Q: The target is the lactose/cellobiose-specific IIB subunit of a PTS system from Anaerofustis.

Target sequence: MKIITVCGMGMGTSLILKMTIESVLKKEGLSAEVVHSDLGSAKAQNADLFAISVDMVNAFGESGKNYVAVQSVFDENGVRETVLPVVKKFLEENEK

Starting minibinder sequence: SRERREAFRHFRRLVREKLREMSPEELREVRREWRREGRRGDKRGVARVLQRLFPKISEEDLIEFLGDGYFEVLEEVLEEFFEEEDQ

Predicted complex (target, then binder):
């Protein structure tokens, strides 16, 4: 499974989100490739899931890509609640 | 500010988790890197220490990340773990 984290201005939020998602997945014993990206590069790439902050929804939401939006990249529980169900569903559907 | 305190607590948790995963040898290496490079108060030195914790992120990306407003927060977090006084 490949996850791309996306930031708008500067790299800070995509790197934070990558770090946070990796921490959440590790605590759950799950494995996925998590790659950070800027917005322009992300629109040209393929991934199983795009993870963005909610302030990016207007810039990213029309892309047609499969994404989730988190309220705060600093909130591990919020990131867990938003990202983990989608990752678990993907892994269940694709681990045959 | 509130956002800065949230960032500090979040990074402290992430760094603590990474340090707890390290062997005693790895811990000695990251402490040495902090003493030689990270303590100088520049972004490149701090980025090199962070790369030992997050090896899949390039030094260049870590420098840019620190320049995006996170340098002082990360410096404080690393100081908390690596600046020791005898007890």
């Amino acid at each position: 499974m490949k996850i791309i984290t996306v930031c708008g201005m500067g790299m800070g939020t995509s790197l934070i989100l990558k770090m946070t998602i990796e921490s959440v997945l590790k605590k759950e014993g799950l494995s996925a490739e998590v790659v950070h990206s800027d917005l322009g590069s992300a629109k040209a790439q393929n991934a199983d899931l795009f993870a963005i902050s909610v302030d990016m929804v207007n810039a990213f939401g029309e892309s047609g890509k499969n994404y989730v939006a988190v309220q705060s990249v600093f909130d591990e529980n919020g990131v867990r609640e938003t990202v983990l169900p989608v990752v678990k569903k993907f892994l269940e559907e694709n681990e045959k | 500010s509130r956002e800065r305190r949230e960032a500090f607590r979040h990074f402290r948790r992430l760094v603590r988790e990474k340090l707890r995963e390290m062997s005693p040898e790895e811990l000695r290496e990251v402490r040495r890197e902090w003493r030689r490079e990270g303590r100088r108060g520049d972004k490149r030195g701090v980025a090199r220490v962070l790369q030992r914790l997050f090896p899949k992120i390039s030094e260049e990306d870590l420098i840019e990340f620190l320049g995006d407003g996170y340098f002082e927060v990360l410096e404080e977090v690393l100081e908390e773990f690596f600046e020791e006084e005898d007890q």

A: All structures and binding outcomes here are computed predictions, not assay results.

Q: How does the binder mutant p.Glu3Met + p.Phe54Tyr + p.Lys56Asn fare against the target, compared with the starting design?

A: It is predicted to fare better, and becomes the parent. Met3, in the binder's first helix, only grazes target Phe74, as glutamate does. In the binder's loop, Tyr54 keeps phenylalanine's contact with target Met19, and Asn56 comes just within reach of target Lys18. Binder Phe11 gains target Met19, but other contacts disappear, so the improvement has no clear explanation.

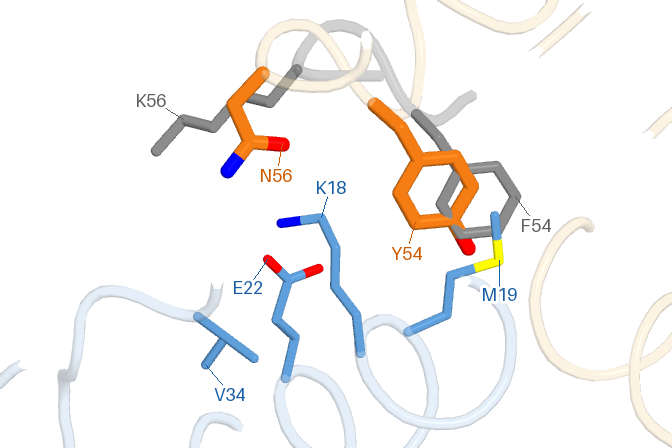
Edits p.Phe54Tyr + p.Lys56Asn near target Lys18, Met19 and Glu22, with old side chains gray, new ones orange and target residues blue. In every panel, a dashed line is a polar contact in that particular model; some don't hold up in repeat predictions, and the text doesn't count them.

Q: Does p.Met3Tyr + p.Tyr54Ile + p.Tyr70Phe lose affinity for the target?

A: Yes, predicted affinity falls, and the parent stays. Tyr3 rests more fully on target Phe74, and Ile54 reaches target Leu15 and Lys18 as well as Met19. However, Phe70 has less contact with target Ile16 than tyrosine does, and binder Ile57 loses target Lys18. The new packing apparently does not cover the costs.

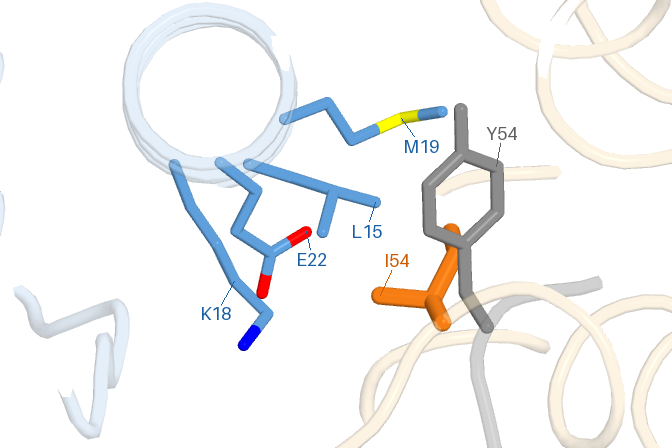
Edit p.Tyr54Ile beside target Leu15, Lys18 and Met19.

Q: Is p.Tyr54His deleterious to binding?

A: No, it is predicted to be neutral, and Tyr54 stays. Both rings lie against target Met19, suggesting that either flat side chain can cover this methionine.

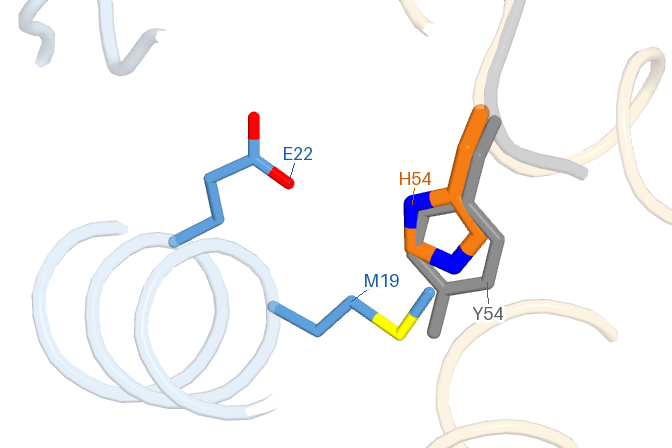
Edit p.Tyr54His beside target Met19 and Glu22.

Q: Would p.Asp68Leu outcompete the parent for the target?

A: Yes, plausibly: predicted binding is far better, making this the new parent. Asp68, in the binder's fourth helix, has no stable partner on the target, whereas leucine settles against target Met11. Binder Met3 and Arg4 also gather on that methionine, and binder Glu6 reaches target Phe74. Removing a charge beside a nonpolar side chain probably lets this region close up.

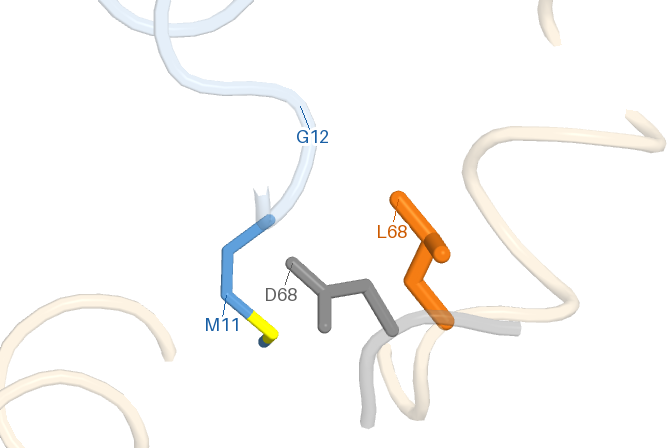
Edit p.Asp68Leu beside target Met11 and Gly12.

Q: How does p.Met3Phe + p.Ala7Ile + p.His10Ile compare with the parent?

A: It is predicted to fare worse and is dropped. Phe3 adds target Thr13 to its contacts, and Ile7 adds target Thr13 and Ile16. Ile10 still touches target Phe74, but cannot make histidine's hydrogen bonds to target Thr20 and the Phe74 backbone. Losing those may outweigh the extra nonpolar contact, though the edits are not separated.

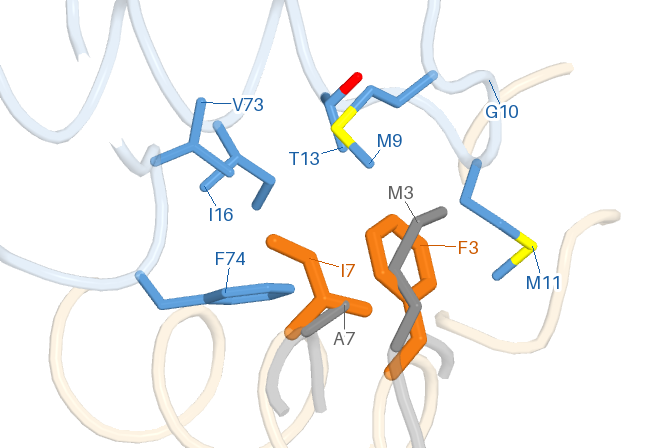
Edits p.Met3Phe + p.Ala7Ile near target Met9, Met11, Thr13, Ile16 and Phe74.

Q: Does p.Glu6Phe + p.Phe8Ile + p.Phe11Ser lose affinity?

A: Yes, the predicted loss is large, so the parent stands. Phe6 touches target Phe74 as glutamate does, but Ile8 gives up target Met11. Binder Phe11 covers target Ile16 and Met19, while the small serine only brushes Ile16. Binder Met3 and Arg4 also leave target Met11. Removing both rings probably uncovers much of this hydrophobic surface.

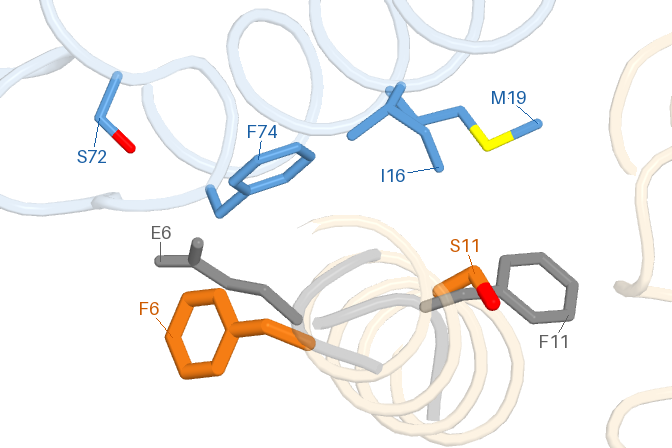
Edits p.Glu6Phe + p.Phe11Ser near target Ile16, Met19 and Phe74.

Q: Is p.Arg4Tyr + p.Tyr54Met + p.Tyr70Leu deleterious?

A: Yes, it is predicted to be severely deleterious, and is not kept. In the parent, Arg4 and Tyr70 lean on target Met11, Tyr70 also hydrogen-bonds to its backbone, and Tyr54 covers target Met19. Leucine's side chain cannot supply that bond, but the mutant has no reliably modelled placement, so the cause is uncertain.

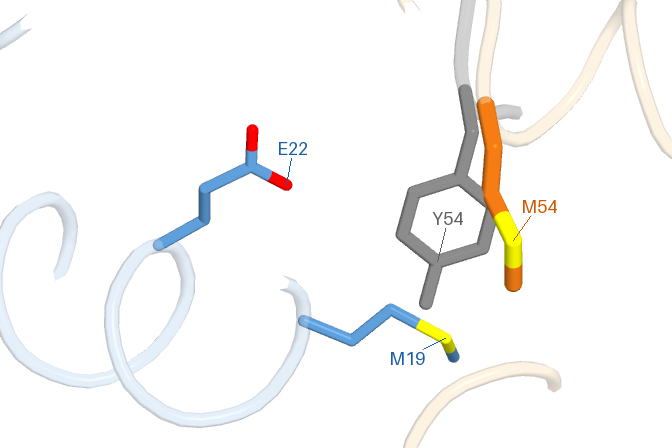
Edit p.Tyr54Met with target Met19 and Glu22.

Q: Would p.Ala7Asp + p.Leu14Ile + p.Ile57Tyr outcompete the parent?

A: No, it is expected to lose by a wide margin, and the parent stays. The binder docks differently. Its position 7 moves from target Phe74 to Cys7 and the backbone of Gly8 and Met9, and position 14 from target Met19 to Ser72 and Phe74. Position 57 leaves target Leu15 and Lys18 for Ile16, Thr20 and Phe74. A charge facing target Phe74, or a bulkier loop, may disfavor the original arrangement.

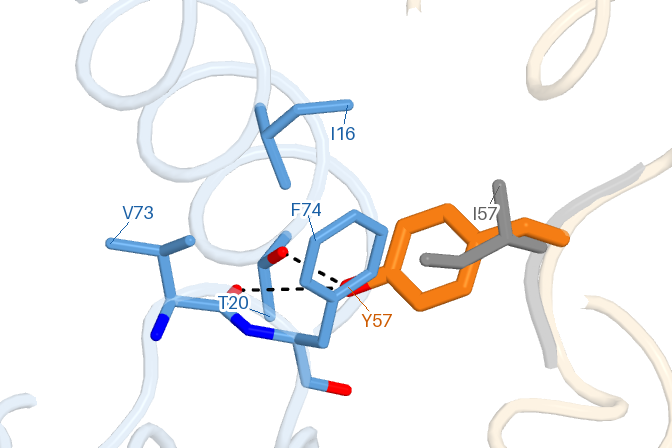
Edit p.Ile57Tyr near target Ile16, Thr20 and Phe74, with the old binder laid onto the new pose.

Q: How does p.Ala7Thr + p.Phe11Leu + p.Glu21Trp fare?

A: Worse, by prediction, so it is set aside. Thr7 has less contact with target Phe74 than alanine does, and Leu11 only skims target Ile16 and Met19, which phenylalanine covers. Trp21 simply keeps the contact with target Lys26. Binder Met3, Arg4 and Phe8 all lose target Met11, suggesting a less well seated first helix.

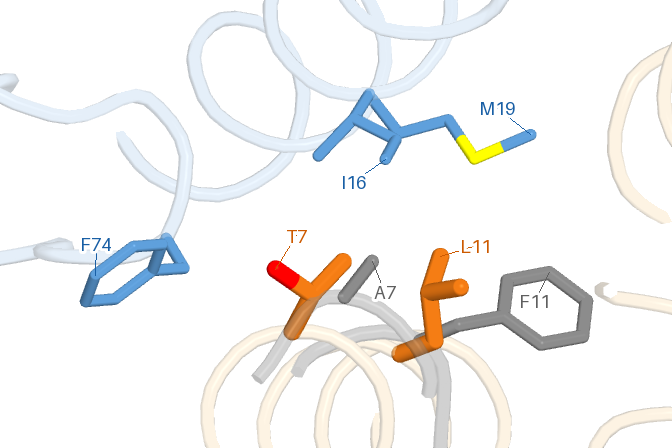
Edits p.Ala7Thr + p.Phe11Leu near target Ile16, Met19 and Phe74.

Q: Does p.Glu6Phe + p.Ala7Ile + p.Tyr54Leu lose affinity?

A: Yes, predicted affinity drops sharply, and the parent is retained. Its Glu6 and Ala7 sit against target Phe74, and its Tyr54 against target Met19. Larger neighbors might crowd Phe74, but the mutant cannot be placed with confidence, so there are no new contacts to judge.

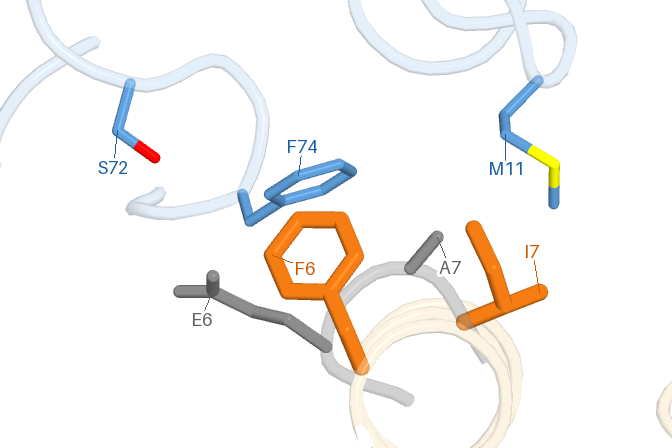
Edits p.Glu6Phe + p.Ala7Ile near target Met11, Ser72 and Phe74, with the mutant laid onto the parent's pose.

Q: Is p.Lys18Gln + p.Lys43Leu + p.Ile57Thr deleterious?

A: No, it is predicted to be advantageous, and all three edits pass into the parent. Binder Gln18 newly grazes target Lys26, while position 43, in the third helix, has no lasting target contact either way. Thr57 keeps target Leu15 but releases target Lys18, which now hydrogen-bonds to the backbone of binder Asn56. The smaller threonine may make room for that bond, though no single edit can be credited.

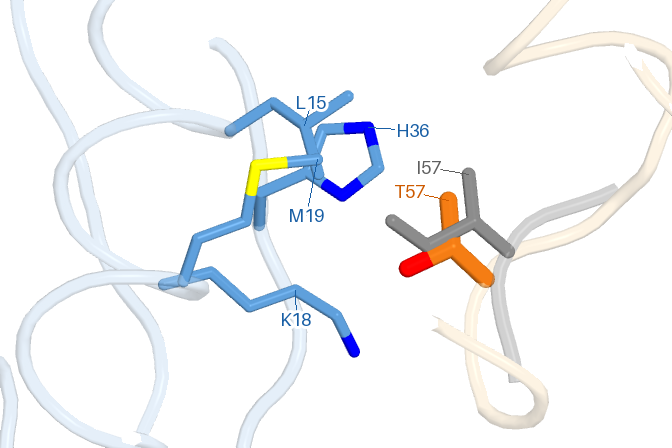
Edit p.Ile57Thr near target Leu15, Lys18, Met19 and His36.

Q: Would p.His10Lys + p.Glu21Tyr + p.Phe65Ser outcompete the parent?

A: No, it is predicted to lose heavily and is discarded. Lys10 touches target Phe74 but lacks histidine's hydrogen bonds. Tyr21 goes from glutamate's light touch on target Lys26 to lying along Lys26 and Lys27. Ser65 hydrogen-bonds to target His36 and, backbone to backbone, to Gly12, but loses phenylalanine's contact with target Ile16. The binder shifts, and the new contacts seem poor substitutes for the two rings.

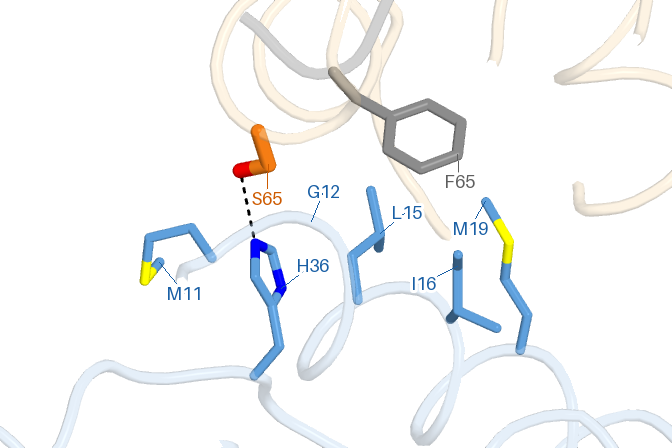
Edit p.Phe65Ser near target Met11, Gly12, Leu15, Ile16 and His36.

Q: How does p.Arg13Lys fare compared with the parent?

A: About equally in the prediction, so Arg13 stays. This first-helix swap preserves the positive charge, and neither side chain holds a consistent contact with the target.

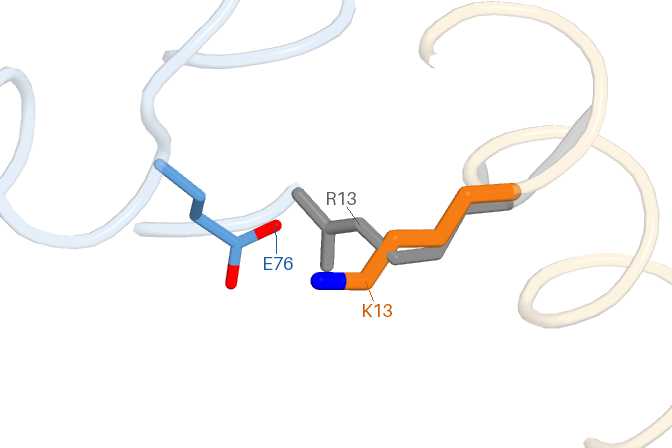
Edit p.Arg13Lys with target Glu76.

Q: Does p.Arg4Met + p.His10Gln + p.Glu33Ser lose affinity?

A: Yes, computed affinity is lower, and the parent stands. Met4 keeps arginine's contact with target Met11, and position 33, in the second helix, stays out of the interface. Gln10 preserves the hydrogen bond to target Thr20 and adds contact with Ile16, but loses the bonds to the target backbone at Val73 and Phe74. Binder Asn56 also loses its bond to target Lys18. Those missing bonds are a plausible cause.

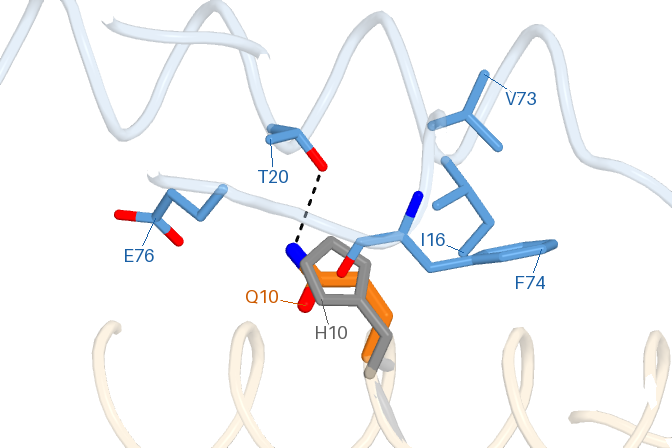
Edit p.His10Gln near target Ile16, Thr20, Val73 and Phe74.

Q: Is p.His10Met + p.Tyr54Leu + p.Thr57Trp deleterious?

A: Yes, strongly so in the prediction, and it is not carried forward. Methionine cannot reproduce the hydrogen bonds of binder His10, leucine removes the ring against target Met19, and tryptophan adds bulk where threonine meets target Leu15. Any of these could matter, since no dependable bound structure emerges.

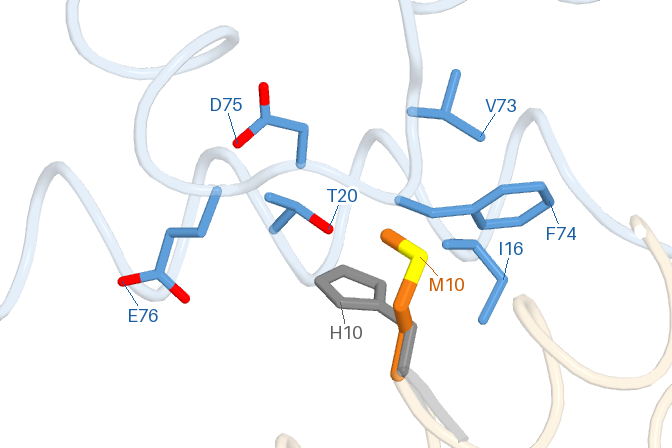
Edit p.His10Met near target Thr20, Val73 and Phe74, with the mutant laid onto the parent's pose.

Q: Would p.Met3Glu + p.Glu17Ser + p.Tyr54Phe outcompete the parent?

A: No, it is expected to lose, leaving the parent in place. Binder Met3 spans target Met9, Met11 and Phe74, whereas charged glutamate keeps only Met9. Ser17 trades a salt bridge with target Lys27 for a hydrogen bond, while removing a like charge near target Glu76. Phe54 still meets target Met19, but binder Phe11 no longer does. Reduced nonpolar coverage and the lost salt bridge may both contribute.

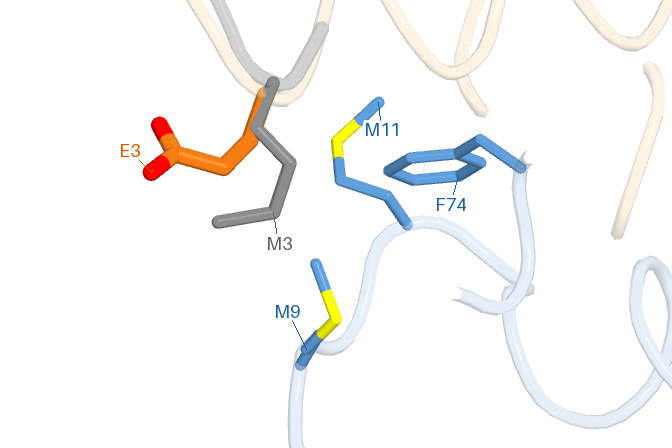
Edit p.Met3Glu near target Met9, Met11 and Phe74.

Q: How does p.Leu68Gln fare?

A: It is predicted to fare about equally, and Leu68 stays. Glutamine keeps the packing against target Met11 and adds hydrogen bonds to the target backbone at Met11 and Gly12. Since a polar amide matches leucine, their advantage over aspartate probably comes from being uncharged and reaching that methionine.

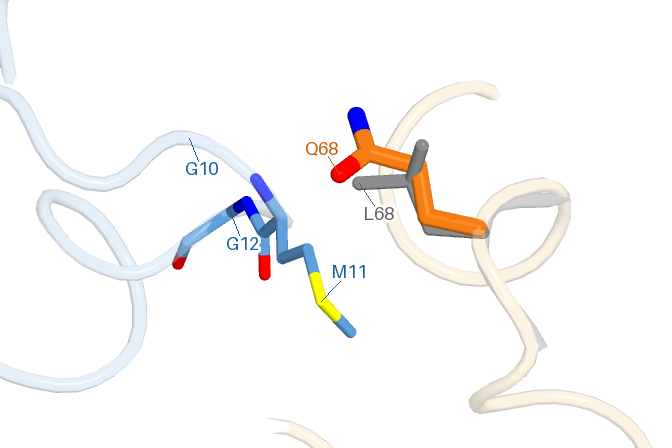
Edit p.Leu68Gln beside target Gly10, Met11 and Gly12.

Q: Does p.Leu62Pro lose affinity?

A: Yes, a large loss is predicted, and the parent stays. Binder Leu62 only brushes target Leu15 and Met19, and proline loses even that. Proline also lacks the backbone NH that helices use for hydrogen bonding, so it probably distorts the fourth helix. That would fit the wider losses: binder Thr57 leaves target Leu15, and binder Asn56 and His10 lose their bonds to target Lys18 and Val73, respectively, although some new contacts form.

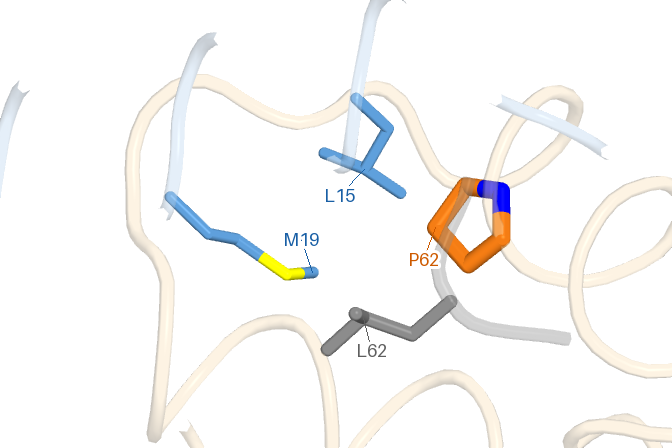
Edit p.Leu62Pro near target Leu15 and Met19.

Q: Which design is best overall?

A: The current parent, which is predicted to bind far better than the start and has a confidently modelled interface. It carries p.Glu3Met + p.Lys18Gln + p.Lys43Leu + p.Phe54Tyr + p.Lys56Asn + p.Ile57Thr + p.Asp68Leu.

Its sequence is: SRMRREAFRHFRRLVREQLREMSPEELREVRREWRREGRRGDLRGVARVLQRLYPNTSEEDLIEFLGLGYFEVLEEVLEEFFEEEDQ

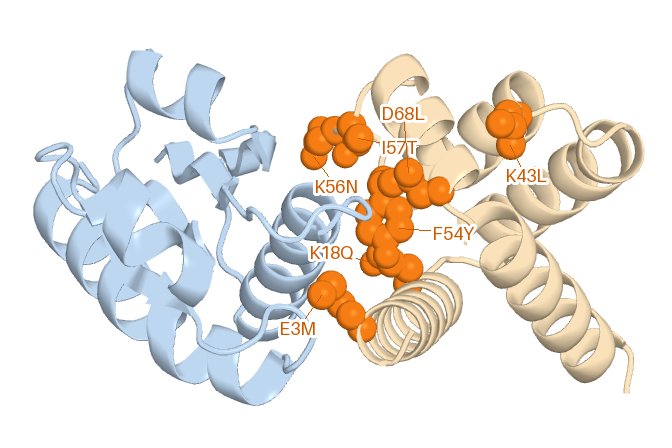
The whole final complex, with the target pale blue, the binder pale orange and side chains that differ from the start as orange spheres.

Q: What does this target want from a binder?

A: The predictions favor covering the target's nonpolar surface at Met9, Met11, Leu15, Ile16, Met19 and Phe74. The clearest gain comes from an uncharged side chain at binder position 68, leucine or glutamine, that reaches target Met11. Binder Met3, Arg4 and Tyr70 surround the same methionine.

Most other preferences are inferred from combined edits. They favor aromatic rings at binder positions 11 and 65 over target Ile16 and its neighbors, and a small alanine at 7 against target Phe74. Binder His10 combines packing with hydrogen bonds to target Thr20 and the Val73 and Phe74 backbone, and every mutant replacing it is predicted to bind less well. In the binder's loop, tyrosine or histidine at 54 suits target Met19, and a compact residue such as threonine at 57 suits target Leu15. Binder Glu17 and Asp61 add polar links to target Lys27 and His36.

The predictions disfavor aspartate at binder position 68 and proline at 62. Less certainly, they also argue against enlarging Ala7, shrinking Phe11 or Phe65, removing the ring at 54, or putting a large aromatic at 57.